# A nanobody at the strand surface of a phage adhesion protein

A methionine, presented on a β-strand near an arginine, an isoleucine and a valine, was the distinctive residue of this site. The target was a putative invasin/intimin cell-adhesion protein from an unclassified Caudoviricetes phage, possibly a single domain of it, and the binder was a nanobody. All structures and binding outcomes here came from computation, not experiment.

Target sequence: MSCKDKGRTGTLGAGTIFSVSYDCGDSFVVVPGMTAIGAFGGQAETVETTAIDDTARTYIGALETPAQKNFTGNYRPENDEQQQFYQAGRSKDRVRIRVMFPTKPRTVSEQDVALLGFQVNEPTAEGVLTFTVNGQATGKADWFSVPYVPVMSLTFDPKTLTGVVGGTAQLNPVIEPANATDKRVRYMSTNPDVASVDSTNGTVKYKSVGETDIIGVSEDGDFSETVKVTVNAAPAP

Starting nanobody: QVQLVESGGGLVQVGGSLRLSCVVSGSVSSGFRRGWYRQAPGKRREMVADIESDGLEFYAGSVKGRFTISRDNAKKTSYLQMNNVKPEDTGVYYCRLKSSDTYWGQGTQVTVSS

In silico complex, binder last:
């Protein structure tokens, strides 16, 4: 029998941006597919303060225990940004987590976290795989606001791709204005048997001879544009 | 077992409107991606619209601005609102549910008459 802290889980709503800094806050990498932050464990416990010498306990500040955090997302093992994050969890790296909320102005939370591990969670009844990176906050969260600059257009340059079976390409979205706050684009192929695309990083793989479209949609403002893709047979060896 | 049932298909005049529904039976979560595909005679099945679990919508260029996808997770239903239909919209419309597996409905015929 055990009493477990059940914790509290905050769901990350639409328009929330989850980012990780591996360089002490100098730069941040967006990690796609993150769905929840759970917090549990360490409420500060009152240290027993009898007539004994409490000086060392007072200096340690033993009244607060850093909260443990669980960062949960939809598992995308081929996504480089997720791989970086859960490998940092496996390596037990110290990182800075940034969550940017879809407010005007954008409310931002940043917090230093010592990562503790990584696990792929048991599939749900619907077969959805999720992963969790565990961590322990090493300080208070910083809260601040940033200006919101909306996306006004999405285009692609080039607007067409041509390649051969087995090849790859990278989409180049062009967001205006260049200083837009949320420049994320999500992708979908209208026929992934001809050409597939990673939904968040825009990497295209040419699968079979034919033509298809790849649709990009800006997460801010729902601007939608199409890239036409032609896949040719690979040259004979 | 997961089953998808489309309804709302039929005959519609050019410029008219039609609303397709897709009800999912069985145990599924609200986290699934839902889509609509169509197959015109003599052509391959192609994506028309898709809606992600977080509500982000994708549309084929041929229907953008005319069709709207939506979902009602409480009813386990997705919808395709087809406005200002054109003859090229004629075909069999299939709903799709994507999780770790892909599930397809049986299809509903939409015929646009001039």
């Amino acid at each position: 029998m055990s009493c477990k802290d059940k914790g509290r889980t905050g769901t990350l709503g639409a328009g929330t941006i989850f980012s990780v800094s591996y360089d002490c806050g100098d730069s941040f990498v967006v990690v796609p597919g993150m769905t929840a932050i759970g917090a549990f464990g360490g409420q500060a416990e009152t240290v027993e303060t009898t007539a004994i010498d409490d000086t060392a306990r007072t200096y340690i500040g033993a009244l607060e225990t850093p909260a443990q955090k669980n960062f949960t997302g939809n598992y995308r093992p081929e996504n480089d940004e997720q791989q970086q994050f859960y490998q940092a969890g496996r390596s037990k790296d110290r990182v800075r987590i940034r969550v940017m909320f879809p407010t005007k102005p954008r409310t931002v939370s940043e917090q230093d976290v010592a990562l503790l591990g990584f696990q792929v969670n048991e599939p749900t009844a619907e077969g959805v795989l999720t992963f969790t990176v565990n961590g322990q906050a090493t300080g208070k969260a910083d809260w601040f606001s940033v200006p919101y600059v909306p996306v006004m257009s999405l285009t692609f340059d080039p607007k067409t791709l041509t390649g051969v079976v087995g090849g790859t390409a990278q989409l180049n979205p062009v967001i205006e204005p260049a200083n837009a706050t949320d420049k994320r684009v999500r992708y979908m192929s209208t026929n992934p048997d001809v050409a597939s695309v990673d939904s968040t990083n825009g990497t295209v793989k040419y699968k079979s001879v034919g033509e298809t479209d790849i649709i990009g949609v800006s997460e801010d403002g729902d601007f939608s544009e199409t890239v036409k893709v032609t896949v040719n047979a690979a040259p004979a060896p | 077992q997961v089953q998808l049932v489309e309804s709302g298909g039929g005959l519609v005049q050019v410029g008219g409107s039609l609303r397709l529904s897709c009800v999912v039976s069985g145990s599924v979560s609200s986290g699934f991606r839902r889509g609509w595909y169509r197959q015109a005679p003599g052509k391959r099945r192609e994506m028309v619209a898709d809606i992600e679990s977080d509500g982000l919508e994708f549309y084929a260029g041929s229907v953008k601005g005319r069709f709207t996808i939506s979902r009602d997770n409480a009813k386990k239903t997705s919808y395709l609102q087809m406005n200002n239909v054109k003859p090229e919209d004629t075909g069999v419309y299939y709903c799709r549910l994507k999780s770790s597996d892909t599930y397809w409905g049986q299809g509903t015929q939409v015929t646009v008459s001039s």

Numbering runs sequentially along each chain rather than by an antibody scheme.

In the starting model, the methionine, target M188, met the binder's R33, M47, D50 and F58. From CDR2, F58 also lay against target R186, Y187, I215 and V217, while L56 rested on R186 and V217. Binder D54 formed a salt bridge with R186 but sat near the like charge of target E219. Binder S29 touched target E126, and framework K64 hydrogen-bonded to the backbone of target S224. Each candidate was compared with the reference, the best design up to that point.

## 1. G31N, D50N and T102D

This candidate was predicted to bind much more tightly and became the reference. Binder position 50 lay against target M188 as either aspartate or asparagine, and neither 31 in CDR1 nor 102 in CDR3 held a steady contact before or after. The contacts did not explain the gain, and no single change could be credited.

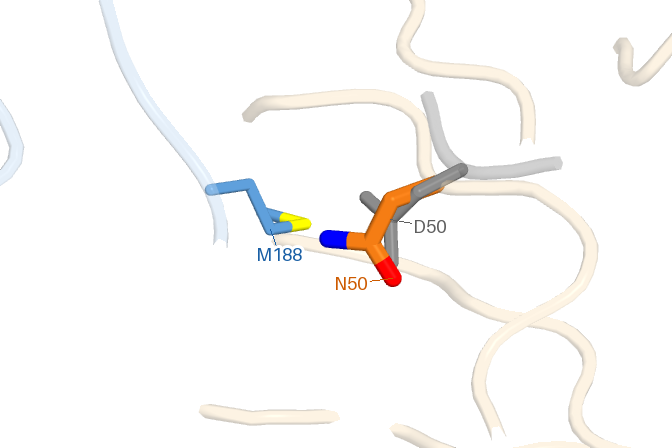
D50N beside target M188, with the old side chain gray, the new one orange and the target blue. In every panel, a dashed line is a polar contact in that particular model; the text goes by what most predictions agree on, which may be fewer bonds.

## 2. F32S and S53N

A far weaker binder was expected from this pair. Binder F32 had rested on target V128, and S53 had grazed target N74; afterward the nanobody could not be placed reliably. Losing the ring's nonpolar contact or enlarging position 53 could each have been responsible.

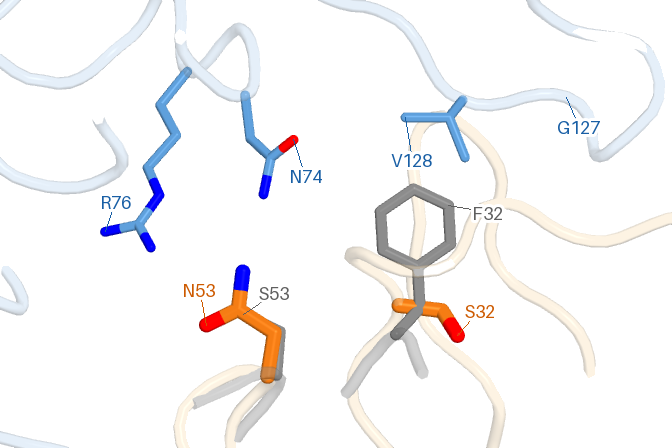
F32S and S53N laid onto the earlier pose, with target N74, R76, G127 and V128.

## 3. S29R, S53F and F58L

Predicted binding was much weaker, with no dependable binding mode. Binder S29 had touched target E126 and shared a backbone hydrogen bond with it, S53 had brushed N74, and F58 had covered the patch around M188. Two small residues grew while a broad ring was lost, so the cause remained ambiguous.

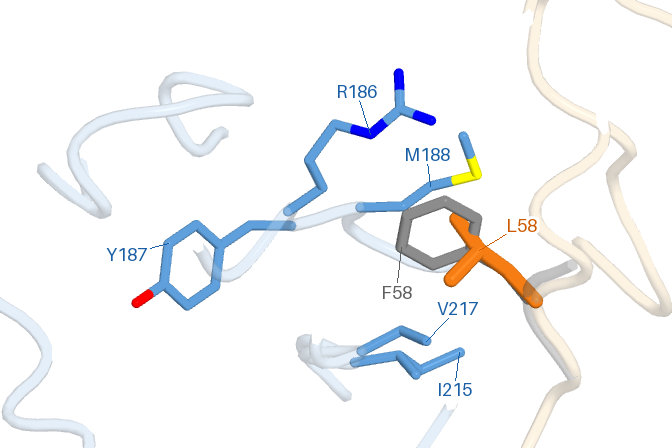
F58L laid onto the earlier pose, with target R186, Y187, M188, I215 and V217.

## 4. E57A

The alanine variant was predicted to bind far more weakly, and its placement became uncertain. Binder E57, between L56 and F58 in CDR2, had made only glancing contact with target V217, too little to explain the loss.

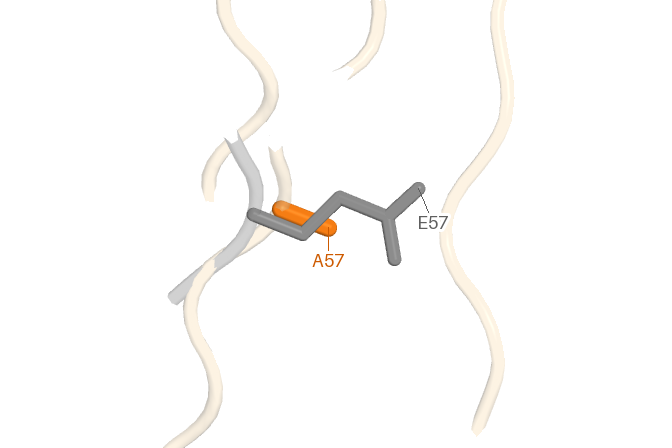
E57A laid onto the earlier pose, with no target residue close enough to draw.

## 5. S53G

With glycine here, the nanobody was expected to be a much weaker binder and had no well-defined position on the target. Binder S53 had only skimmed target N74. Since asparagine and phenylalanine had also appeared here in poorly ranked candidates, serine may have suited the shape of CDR2, which glycine could loosen.

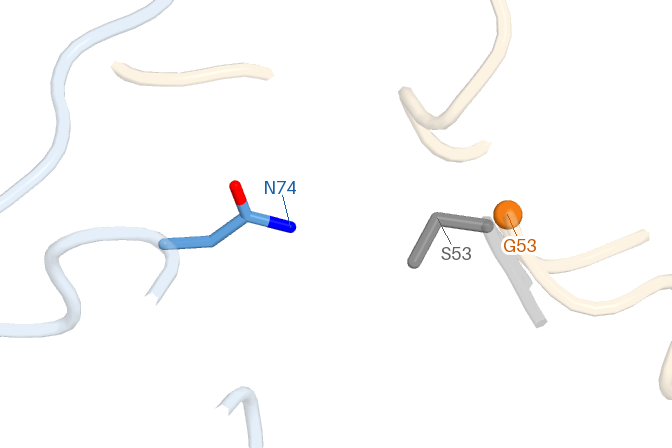
S53G laid onto the earlier pose, with target N74.

## 6. F58E

Glutamate at 58 was predicted to bind much more weakly, leaving no credible complex. The binder's ring had spanned target R186, Y187, M188, I215 and V217. A carboxylate might pair with the arginine, but it was probably a poor cover for this largely nonpolar surface.

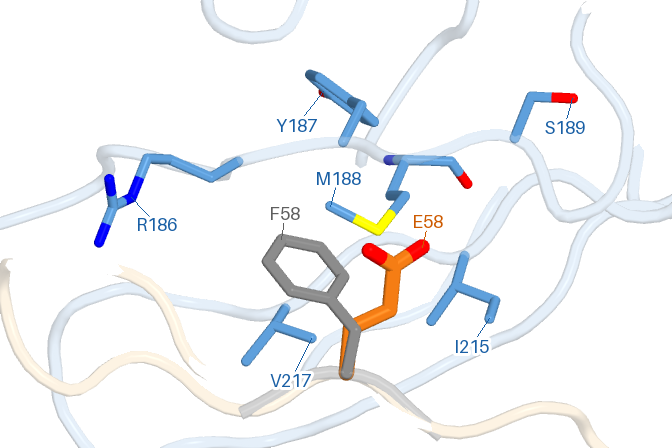
F58E laid onto the earlier pose, with target R186, Y187, M188, S189, I215 and V217.

## 7. E57A and K98G

Together these changes were expected to give a stronger binder, and both were carried forward. Binder A57 brushed target V217 as the glutamate had, position 98 in CDR3 had no steady contact in either form, and binder M47 lost a backbone hydrogen bond to target T190. Because E57A alone had fared badly, K98G made the difference in that background, perhaps through loop conformation; the contacts offered no reason.

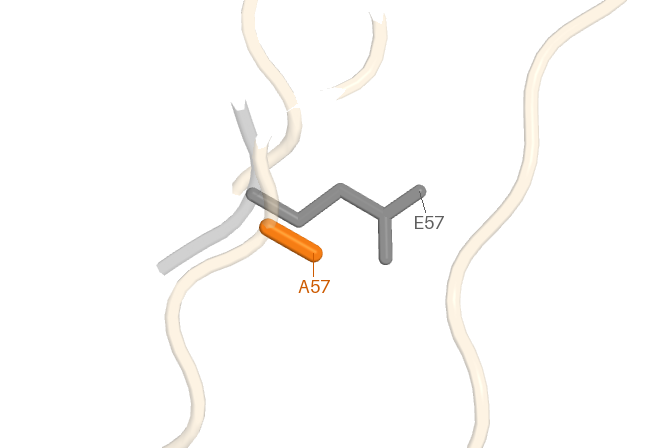
E57A, with no target residue close enough to draw.

## 8. N50D

Restoring the original aspartate was predicted to make the nanobody bind more tightly, and this became the reference. Both side chains lay against target M188, so the contacts did not reveal why the charge helped. The result suggested that candidate 1 owed its gain to G31N, T102D or both, although the background had since changed.

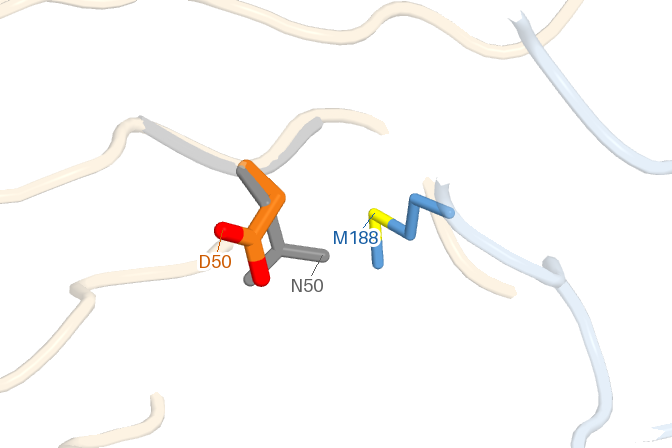
N50D beside target M188.

## 9. F32V

This candidate was expected to be a weaker binder. Binder F32 now only grazed target E126, but valine made no steady contact at all, and binder S29 lost its own contact with E126. The ring may have helped hold CDR1 against the target loop.

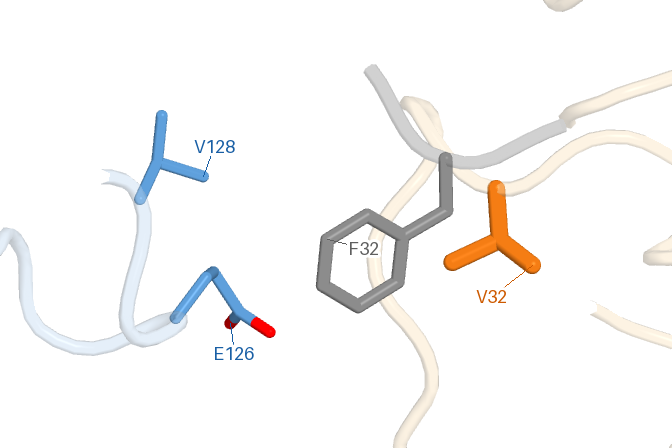
F32V with target E126 and V128.

## 10. F58L

On its own, leucine at 58 was predicted to bind far more weakly, and no reliable arrangement emerged. It kept the nonpolar character of binder F58 but lacked the flat face that had reached from target R186 and M188 to I215 and V217. Hydrophobicity alone was apparently insufficient.

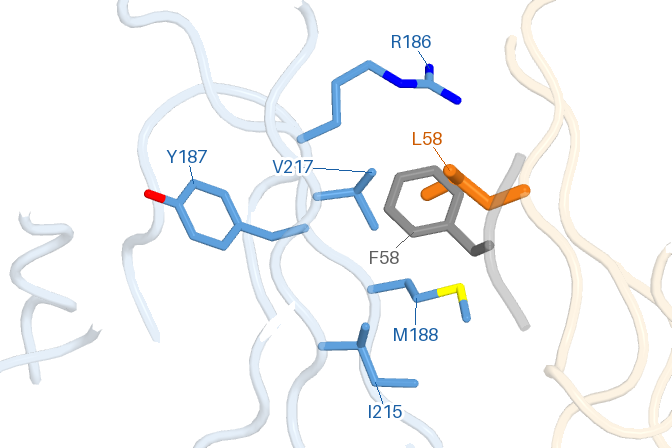
F58L with target R186, Y187, M188, I215 and V217.

## 11. L56E

A much weaker binder was predicted, with no settled position on the target. Binder L56 had nestled against target R186 and V217. Glutamate probably sacrificed that nonpolar fit while bringing negative charge toward target E219 and D222.

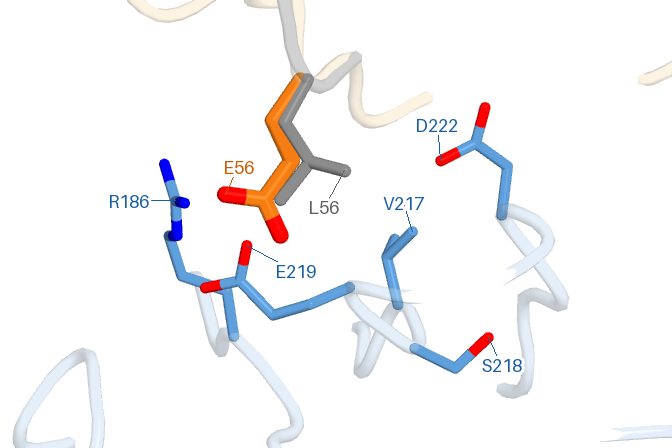
L56E laid onto the earlier pose, with target R186, V217, S218, E219 and D222.

## 12. R33P, A57S and F58Y

These changes were expected to weaken binding greatly, and the complex could not be modelled with confidence. Binder R33 had lightly touched target M188, A57 had brushed V217, and F58 had covered the central patch. Proline might have distorted CDR1, or the tyrosine hydroxyl might have fitted poorly, but no change was isolated.

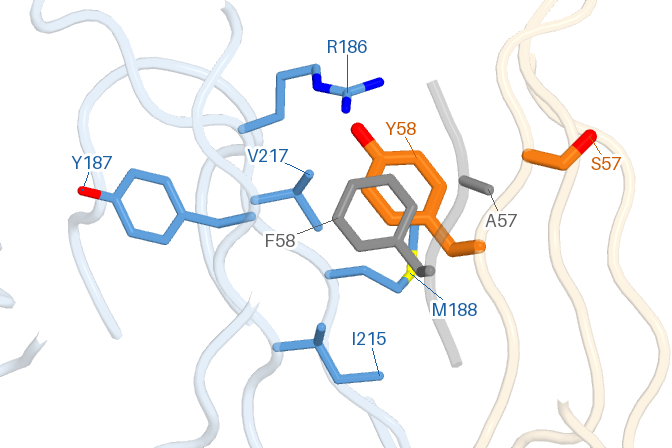
F58Y and A57S with target R186, Y187, M188, I215 and V217.

## 13. D50F

The phenylalanine variant was predicted to bind much more weakly. Where binder D50 had met target M188, F50 met target F144 in a different binding mode. Although aromatic rings often pair well with methionine, the original site may have had room only for something as compact as aspartate or asparagine.

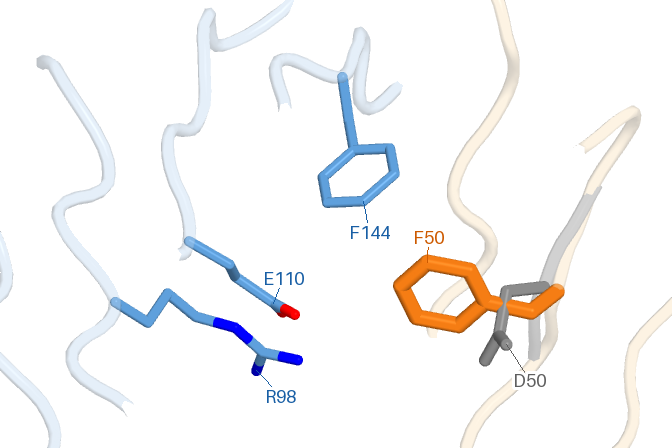
D50F with the old binder laid onto the new pose, showing target R98, E110 and F144.

## 14. N31F and L56E

This pair was expected to make a far weaker binder, and its docking was uncertain. Binder N31 had by now been grazing target N74 and V128, while L56 had lain against R186 and V217. L56E had produced such a loss by itself, so N31F evidently offered no rescue, and its own effect remained unknown.

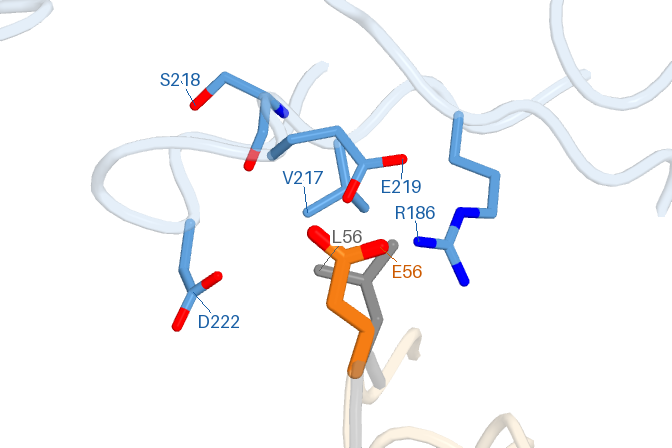
L56E laid onto the earlier pose, with target R186, V217, S218, E219 and D222.

## 15. S27Y and L56I

Predicted binding was about the same, and the reference was retained. Binder position 27 gave up a faint contact with target E126. I56 preserved leucine's contacts with target R186 and V217 and also reached E219, suggesting that another branched nonpolar side chain could serve there.

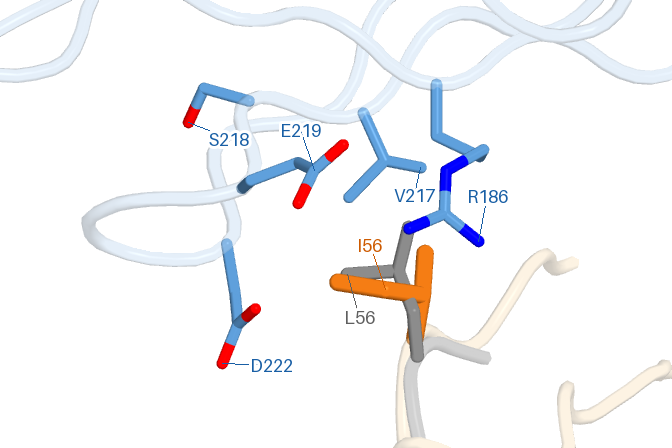
L56I with target R186, V217, S218, E219 and D222.

## 16. E52Y

With tyrosine at 52, the nanobody was predicted to bind far more weakly and could not be positioned with certainty. Binder E52 had only skimmed target R186. Its charge may still have complemented the arginine, or the ring may have crowded the site.

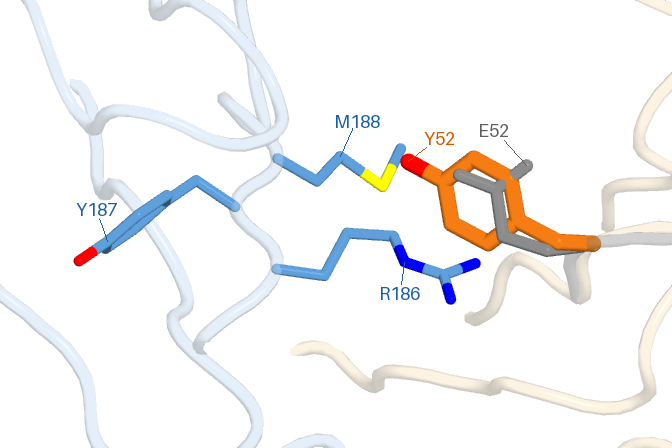
E52Y laid onto the earlier pose, with target R186, Y187 and M188.

## 17. Y59N

No real difference in binding was expected, and the reference stayed in place. Both binder residues touched target I215 only lightly, so this ring, unlike its neighbor F58, appeared dispensable.

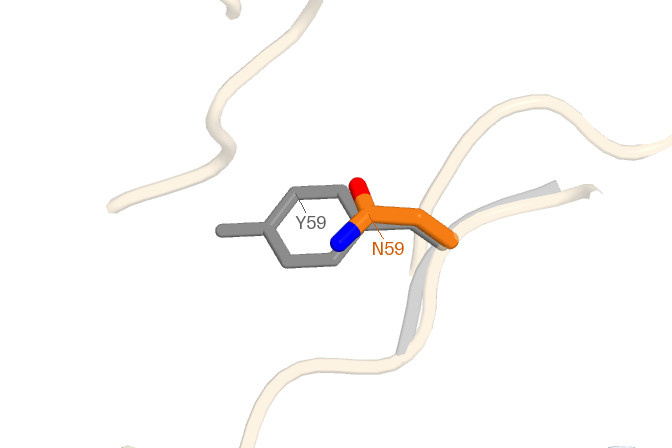
Y59N, with no target residue close enough to draw.

## The resulting design and its site

The best design was candidate 8, which differed from the start by G31N, E57A, K98G and T102D. It was predicted to bind much more tightly than the starting nanobody, with a confidently modelled interface. All four changes lay outside the main contacts, so their combined benefit was probably indirect.

Final nanobody: QVQLVESGGGLVQVGGSLRLSCVVSGSVSSNFRRGWYRQAPGKRREMVADIESDGLAFYAGSVKGRFTISRDNAKKTSYLQMNNVKPEDTGVYYCRLGSSDDYWGQGTQVTVSS

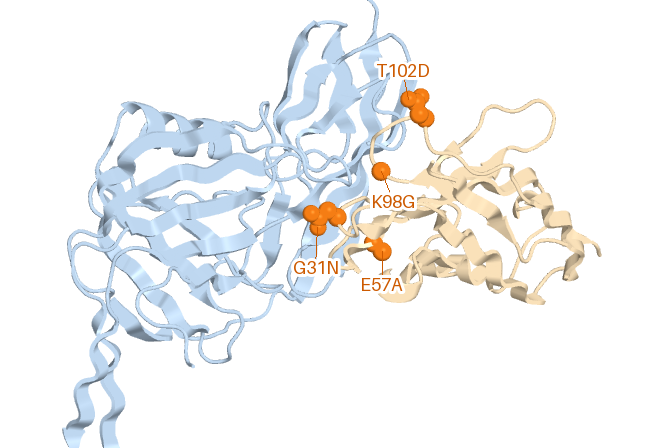
The final complex, with the target pale blue, the binder pale orange and the side chains that differ from the start as orange spheres.

The predictions favored a binder that covered the target's R186, Y187, M188, I215 and V217 with phenylalanine at 58, flanked by leucine or isoleucine at 56. They favored a compact residue at 50 against M188, preferably aspartate, along with glutamate at 52, serine at 53 and phenylalanine at 32. The best model also retained binder D54's salt bridge to R186, M47 against M188, T190 and I215, S29 against E126, and K64's hydrogen bond to the S224 backbone. The predictions disfavored glutamate at 56 or 58, leucine at 58, aromatic bulk at 50 or 52, glycine at 53, valine at 32, and alanine at 57 without the accompanying glycine at 98.